# Mutating a nanobody against an archaeal YhbY family protein

The target is a YhbY family RNA-binding protein from Archaea.

Target sequence: MPKKPAPAPLSHHQLEPALRIGKAGITEETIKKLTHILKKNKTVKVKFLASAIQDNKKQLAEQLADSTNTKIVHRVGFVVVLARKS

Starting nanobody, numbered sequentially along the chain: QVQLVETGGGLVQAGGSLRLSCAASGRTSFILIMAWFRQAPGTEREFVALIRKSGKTEYADSVKGRFVISRDNDKNMAYLQMNSLKSEDTAIYYCGAMDPYNSGSYRDESNYNYWGQGTQVTVSS

This is the structural model for those sequences.
Amino acid sequence: MPKKPAPAPLSHHQLEPALRIGKAGITEETIKKLTHILKKNKTVKVKFLASAIQDNKKQLAEQLADSTNTKIVHRVGFVVVLARKS
Amino acid sequence: QVQLVETGGGLVQAGGSLRLSCAASGRTSFILIMAWFRQAPGTEREFVALIRKSGKTEYADSVKGRFVISRDNDKNMAYLQMNSLKSEDTAIYYCGAMDPYNSGSYRDESNYNYWGQGTQVTVSS
């Protein structure tokens, strides 16, 4: 059963994105980096650069969350905050 | 890589039901989406239903309310329950799987990395 989103936690990731996704899109390297960050942090802020996106921001955010077994706790514009489910 | 095997096709009367199964093997931890597409003779392969790793589903309008897709991530299985079958549902049904590196539409067959050989469903009047 998926957990409800936690309140937006205060962390250094709220100030700057831990990861930026550009024209190469979501790659194996992207998922590897995100997984490593999530071992040390409950949440991670990710920014999609305009070159990565057309009209699919929501799909890409959901794809990234599914691929890392995380949930979206905040999504505004090109920024997504993901949280570990456990 | 990933191998997909469909089962459960056959001949059924209109109004009847069939359940298709798709078994995935190999490097299945990379599968983001499992989906069913179908192709009738003389047509292009068309999207039927998909299920994401999270359990969220999407359906083509033509099957919504009649077909139900489900997934068992532990067994690497996807299922398509087809109810209230119509003659226009006659087609070869293909199981497809998508890894997490595609950024295109989940309904576009060109974004799926792995395909089964297909299973025939024939709906008679």
């Amino acid at each position: 059963m998926p957990k409800k989103p936690a309140p937006a936690p205060l962390s250094h990731h709220q100030l700057e994105p831990a990861l930026r996704i550009g024209k190469a899109g979501i790659t194996e390297e992207t998922i590897k980096k995100l997984t490593h960050i999530l071992k040390k942090n409950k949440t991670v802020k990710v920014k999609f650069l305009a070159s990565a996106i057309q009209d699919n921001k929501k799909q890409l955010a959901e794809q990234l969350a599914d691929s890392t077994n995380t949930k979206i706790v905040h999504r505004v514009g090109f920024v997504v905050v993901l949280a570990r489910k456990s | 890589q990933v191998q997909l095997v469909e089962t459960g096709g056959g001949l059924v009367q209109a109004g009847g039901s069939l359940r298709l199964s798709c078994a995935a093997s190999g490097r299945t931890s990379f599968i983001l989406i499992m989906a069913w597409f179908r192709q009738a003779p003389g047509t292009e392969r068309e999207f039927v239903a998909l299920i994401r790793k999270s359990g969220k589903t999407e359906y083509a309008d033509s099957v919504k309310g009649r077909f139900v897709i489900s997934r068992d991530n532990d067994k690497n299985m996807a299922y398509l329950q087809m109810n209230s079958l119509k003659s226009e549902d006659t087609a070869i049904y293909y199981c497809g799987a998508m890894d997490p590196y595609n950024s295109g539409s989940y309904r576009d067959e060109s974004n799926y990395n792995y395909w089964g050989q297909g299973t025939q469903v024939t709906v008679s009047s």

Every structure and binding effect here comes from computation rather than experiment.

1. Does the Arg52Tyr/Gly104Thr variant weaken or strengthen association with the target? Prediction: It weakens it. The mutations put an aromatic ring in CDR2 and a branched side chain in CDR3. Neither this variant nor the starting design docks convincingly, so contacts cannot explain the loss. The starting design remains the template, the best design so far.

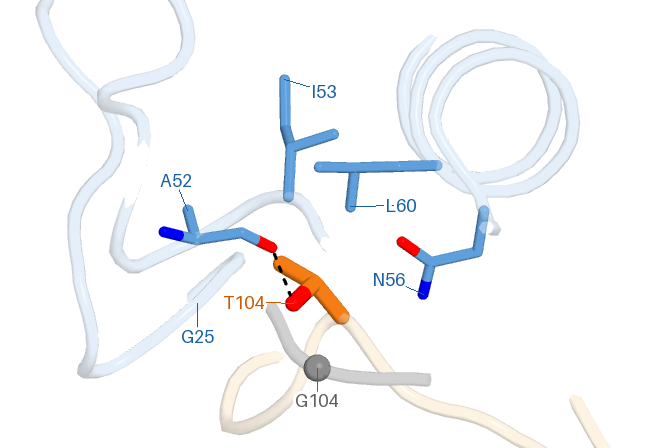
Gly104Thr near target Asn56 and Leu60, with the old binder overlaid on the new pose (old residue gray, new orange, target blue). Dashes in these pictures mark polar contacts in a single prediction; the text counts only contacts that most of the models share.

2. What is the expected effect of Tyr101His/Tyr106Arg on binding? Prediction: Diminished binding. Two CDR3 tyrosines give way to a smaller ring and a positive charge. The binder's placement stays uncertain, leaving the cause unclear.

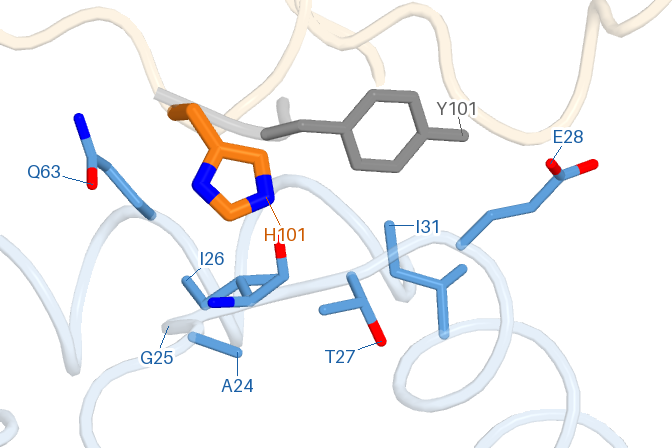
Tyr101His with target Ile26, Ile31 and Gln63.

3. Is Arg52Tyr/Ser103Gly a stronger or weaker binder than the template? Prediction: Weaker. CDR2 loses a charge and CDR3 a hydroxyl, with no reliable interface to interpret. Both variants containing Tyr52 have fallen short, though each carries a second mutation.

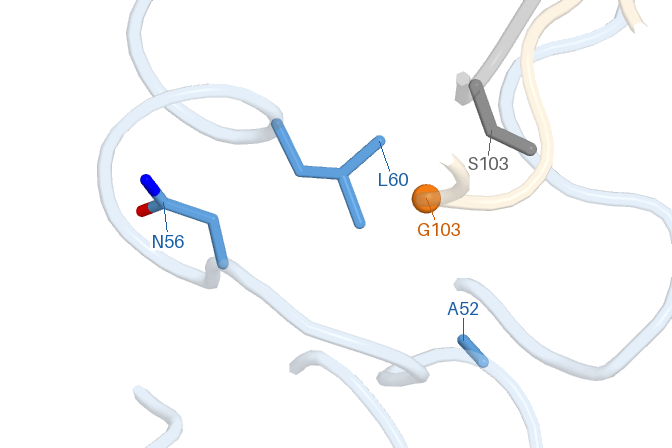
Ser103Gly with target Ala52, Asn56 and Leu60.

4. What is the binding outcome of Leu32Lys/Ser105Asn/Tyr106Ser? Prediction: A reduction. Small polar residues replace a serine and an aromatic in CDR3, while a charge replaces a hydrophobic CDR1 side chain. The model still finds no clear way to seat the binder.

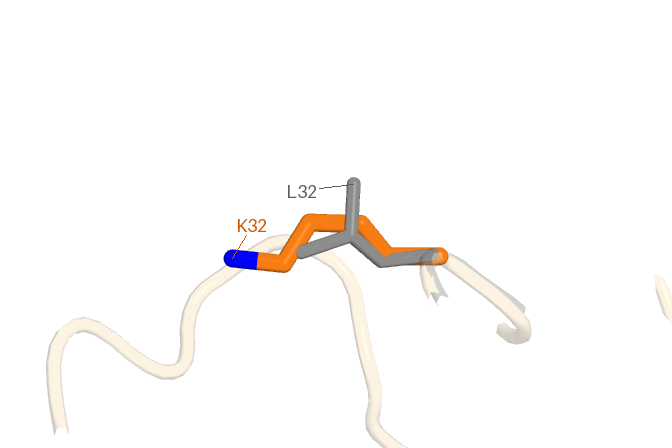
Leu32Lys, with the old binder overlaid on the new pose and no target residue close enough to draw.

5. Does Asn102Arg improve on the template? Prediction: No, it is a step backward. A long, positive side chain at this CDR3 position does not by itself settle the binder onto the target, and no dependable contacts explain the drop.

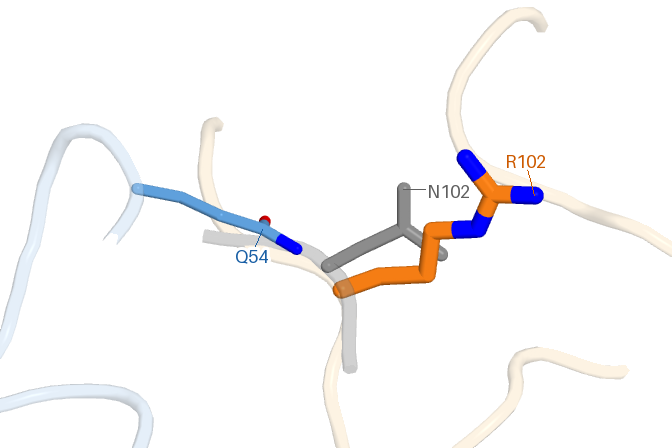
Asn102Arg near target Gln54, with the old binder overlaid on the new pose.

6. Does Tyr106Thr weaken or strengthen the association? Prediction: It weakens it. Threonine keeps a hydroxyl but lacks tyrosine's ring and reach. This single mutation suggests that those features matter in CDR3, although the docking remains too uncertain to show how.

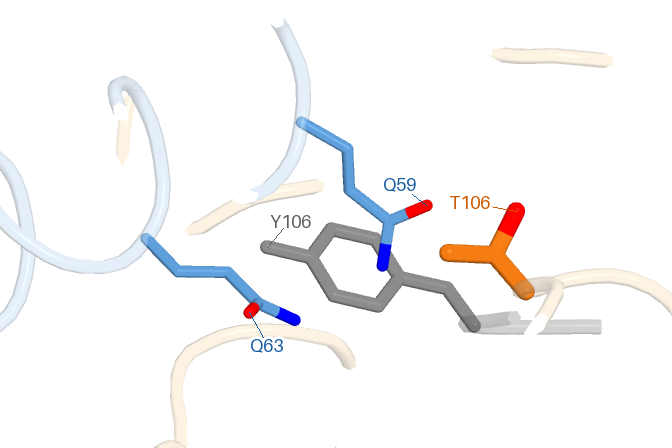
Tyr106Thr with target Gln59 and Gln63.

7. How is Glu58Gln/Tyr101Gly expected to affect binding? Prediction: It greatly enhances it. A well-defined complex appears, in which the backbone of CDR3's Gly101 hydrogen-bonds to Gln63 on a target helix. Gln58, in CDR2, makes no lasting contact. Removing the bulky tyrosine may let CDR3 lie close to the helix, but the lost negative charge could also contribute. This variant becomes the template.

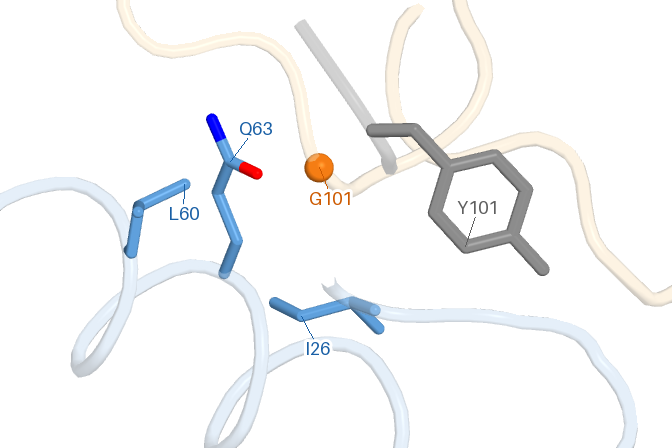
Tyr101Gly with target Ile26, Leu60 and Gln63, with the old binder overlaid on the new pose.

8. Is Arg52Ile/Tyr106Leu a stronger or weaker binder than the template? Prediction: Much weaker. In the template, Arg52 forms a salt bridge with target Asp66, while Tyr106 rests against target Gln59 and Gln63 and hydrogen-bonds to the latter. Both replacement side chains are pure hydrocarbon and cannot supply those polar interactions, which may be why the complex loses its definition.

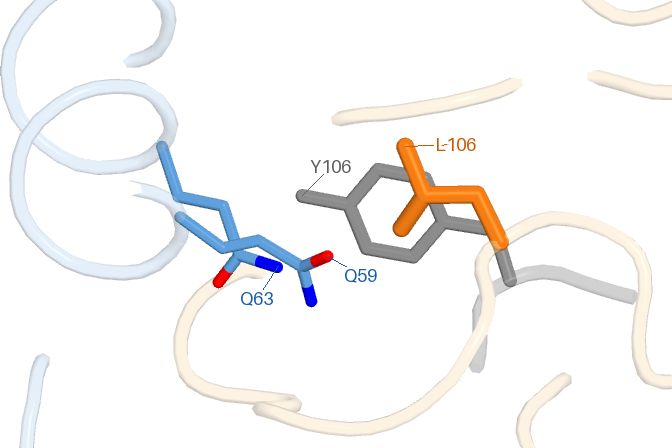
Tyr106Leu with target Gln59 and Gln63.

9. What is the binding outcome of Gly101Ser/Gly104Ser? Prediction: A reduction. Ser101 keeps the backbone hydrogen bond to target Gln63, but Ser104 only grazes target Gln59, where glycine made a backbone bond. The binder's Asn102 also loses its backbone bonds to both glutamines, and a new contact between its Phe30 and target Ile26 does not compensate. Even small side chains at one or both positions seem to disturb the loop's fit.

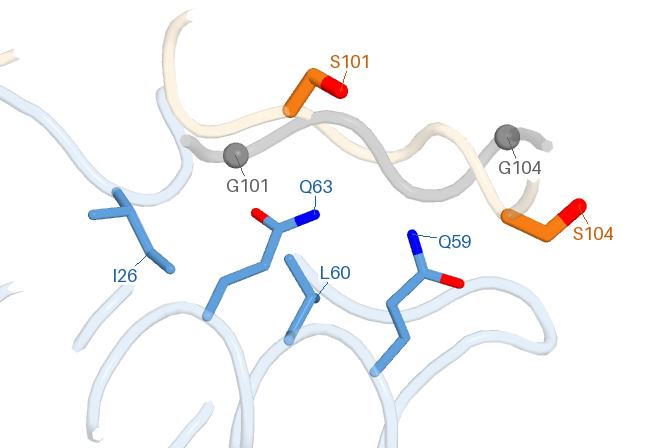
Gly101Ser and Gly104Ser with target Ile26, Gln59, Leu60 and Gln63.

10. Is Asn102Ala/Tyr106Trp an improvement on the template? Prediction: No, it is a setback. Ala102 retains both backbone hydrogen bonds to target Gln59 and Gln63. Trp106 still covers those glutamines but lacks tyrosine's hydrogen bond to Gln63, and the binder's Ser103 loses its backbone bond to Gln59. A larger ring may be a poor trade for a well-placed hydroxyl, though the alanine could share responsibility.

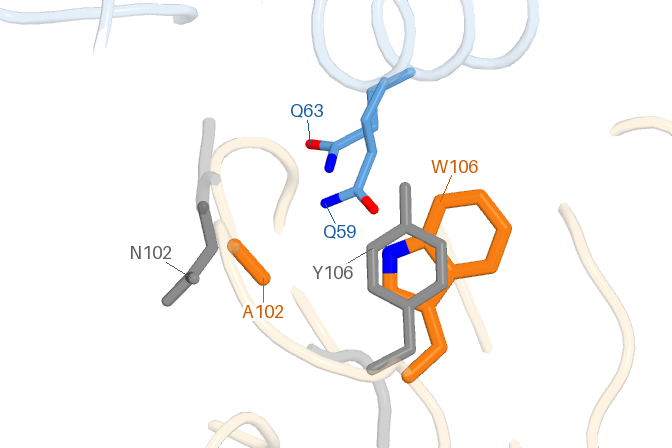
Asn102Ala and Tyr106Trp with target Gln59 and Gln63.

11. Does Ser29Gly weaken or strengthen the association? Prediction: It does neither. In CDR1, Ser29 only brushes target Glu28, and glycine has no persistent contact, so there is apparently little to lose. The template keeps its serine.

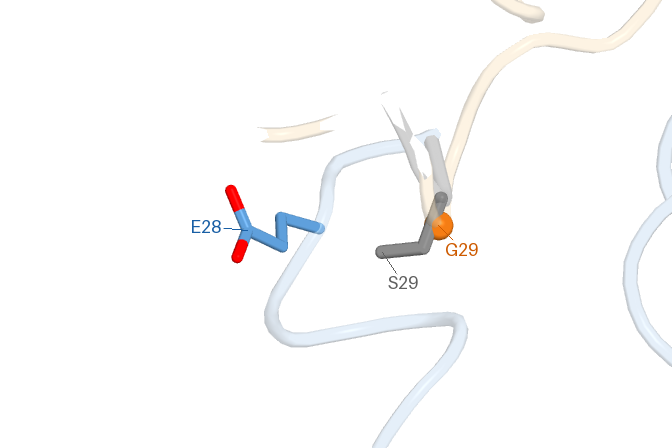
Ser29Gly with target Glu28.

12. What effect on binding should we expect from Thr57Ile/Asn102Arg/Ser103Thr? Prediction: Enhanced binding. In CDR3, Thr103 trades serine's backbone bond to target Gln59 for a snug fit against target Asn56, Gln59 and Leu60, plausibly helped by its extra methyl group. Arg102 keeps the backbone bond to target Gln63 but loses the one to Gln59. CDR2 position 57 has no stable contact before or after.

Elsewhere, the binder's Phe30 meets target Ile26, and its Tyr106 gains a hydrogen bond to Gln59. All three mutations enter the template, with the credit unresolved. Asn102Arg was unfavorable alone in the starting design, so it may depend on context or simply be carried by the others.

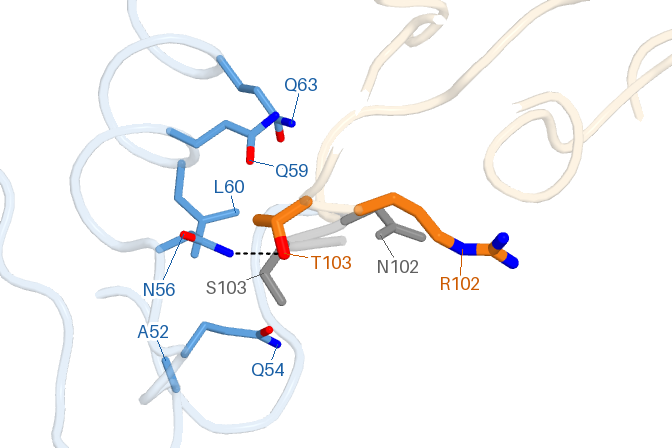
Ser103Thr and Asn102Arg with target Asn56, Gln59, Leu60 and Gln63.

13. Does Leu32Arg/Arg52Tyr bind more strongly or more weakly than the template? Prediction: Far more weakly. Leu32 had nestled against target Gln63 and Asp66, with Arg52 touching Asp66 and forming its salt bridge. Moving the arginine from CDR2 to CDR1 leaves no credible docking. The leucine's close fit, the salt bridge or both may be missed.

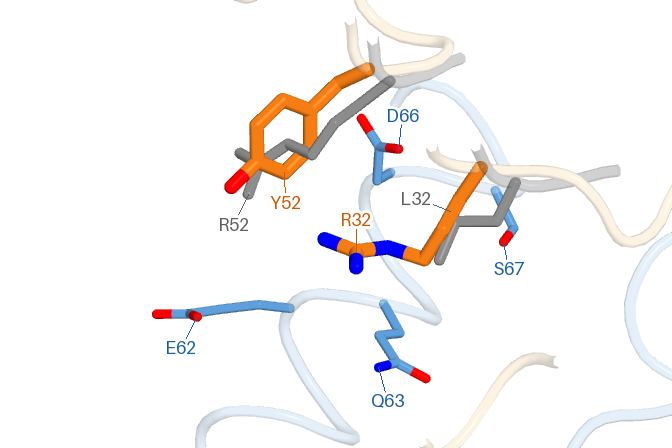
Leu32Arg and Arg52Tyr with target Glu62, Gln63, Asp66 and Ser67.

14. What is the binding outcome of Ser29Asn/Pro100Asn? Prediction: A large reduction. Asn29 preserves the hydrogen bond that Ser29 now makes to target Glu28 and adds close contact. In CDR3, Pro100 lay against target Ile26 and Gln63; asparagine keeps the Ile26 contact, leaves Gln63 and hydrogen-bonds to target Ser67. The binder's Lys53 and Ser54 even gain backbone bonds to target Asp66. These contacts explain the loss poorly, but proline's rigid, nonpolar ring may be hard to replace.

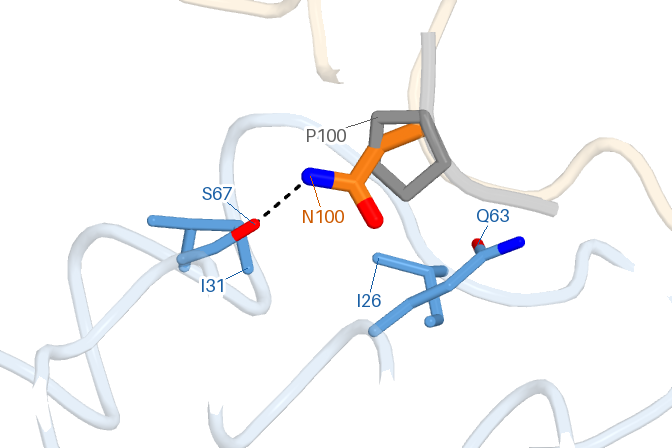
Pro100Asn with target Ile26, Ile31, Gln63 and Ser67.

15. Does Arg52Thr improve on the template? Prediction: Yes, it is an improvement. Threonine gives up the salt bridge to target Asp66 but still touches that residue and hydrogen-bonds to it. The backbones of the binder's Lys53 and Ser54 bond to Asp66 too. A short polar side chain probably lets CDR2 gather around the aspartate, although those same backbone bonds did not rescue variant 14. Thr52 joins the template.

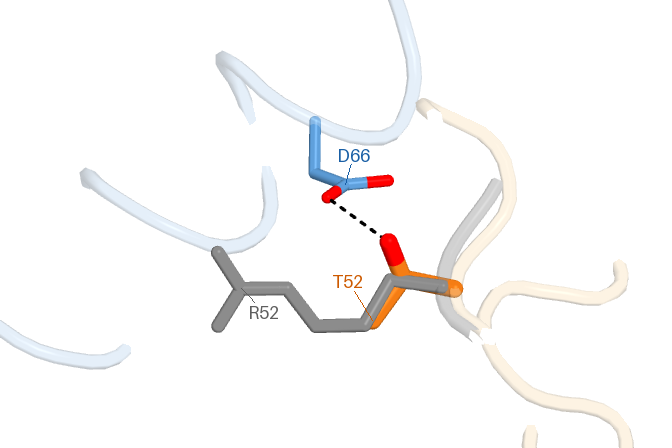
Arg52Thr with target Asp66.

16. Does Leu32Lys/Pro100Ser weaken or strengthen the association? Prediction: It weakens it sharply. Leu32 sat against target Gln63 and Asp66, and Pro100 against target Ile26. With both nonpolar side chains made polar, the binder has no trustworthy placement. Lost packing is a likely cause, though the two contributions cannot be separated.

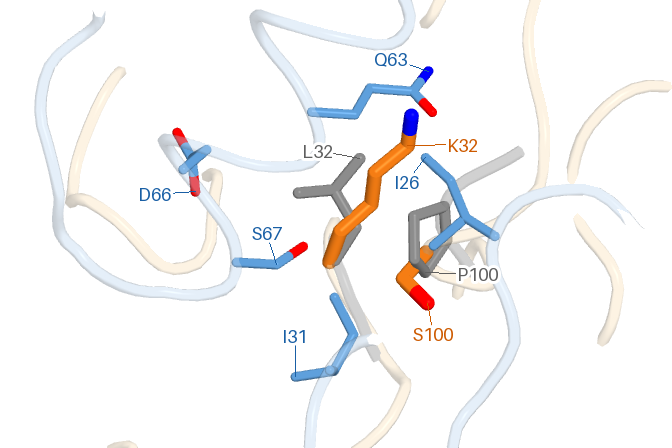
Leu32Lys and Pro100Ser, overlaid on the template's pose, with target Ile26, Gln63 and Asp66.

17. What is the expected effect of Thr52His/Pro100Thr on binding? Prediction: Greatly diminished binding. The mutations replace the threonine bonded to target Asp66 and the proline touching target Ile26, and the docking becomes uncertain. Histidine may crowd CDR2, while threonine cannot constrain CDR3 as proline does. The template stands.

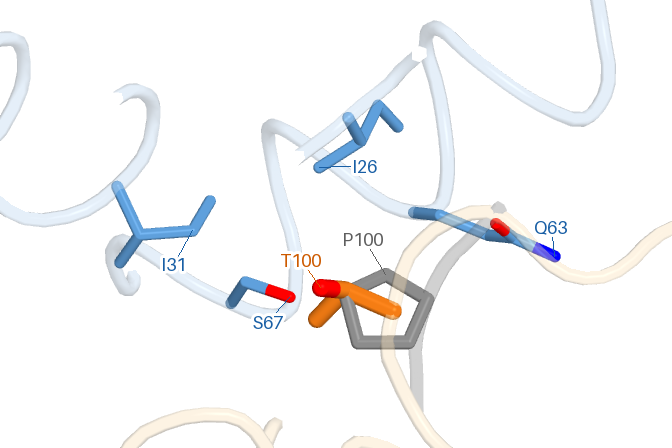
Pro100Thr, overlaid on the template's pose, with target Ile26, Ile31, Gln63 and Ser67.

The best design overall is variant 15, carrying Arg52Thr, Thr57Ile, Glu58Gln, Tyr101Gly, Asn102Arg and Ser103Thr. It has a confidently modelled interface and is predicted to bind far better than the starting nanobody.

Final sequence: QVQLVETGGGLVQAGGSLRLSCAASGRTSFILIMAWFRQAPGTEREFVALITKSGKIQYADSVKGRFVISRDNDKNMAYLQMNSLKSEDTAIYYCGAMDPGRTGSYRDESNYNYWGQGTQVTVSS

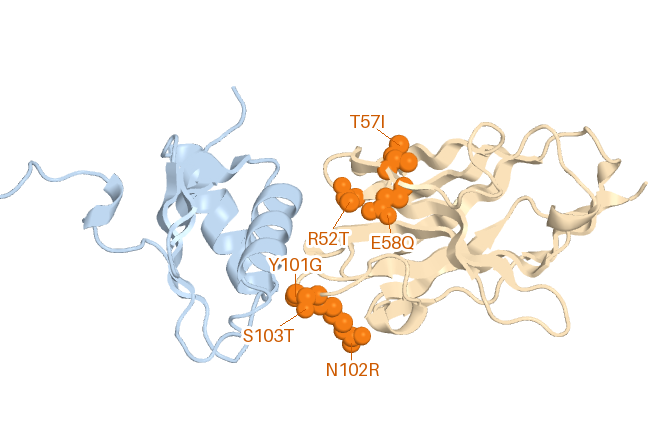
The final complex, with the target pale blue, the binder pale orange and side chains that differ from the start as orange spheres.

So what does this target want? The predictions favor a CDR3 whose backbone lies close to the target's helical Gln59 and Gln63. The binder's Gly101 and Arg102 bond to Gln63 through the main chain, and Gly104 does so to Gln59. Thr103 fits against target Asn56, Gln59 and Leu60 and hydrogen-bonds to Asn56, while Tyr106 offers an aromatic ring and hydrogen bonds to both glutamines.

At target Asp66, the predictions favor a short hydrogen-bonding side chain, the binder's Thr52, supported by Ser54 and the Lys53 backbone. Nonpolar binder residues complete the interface: Phe30 against target Ile26, Thr27, Glu28 and Ile31, Leu32 against Gln63 and Asp66, and Pro100 against Ile26.

The predictions discourage adding side chains at binder positions 101 and 104, replacing Tyr106 or Pro100, putting a positive charge at 32, and placing a ring or a purely hydrophobic side chain at 52. Most of these warnings come from combined mutations, so they are firmer for the combinations than for any single position.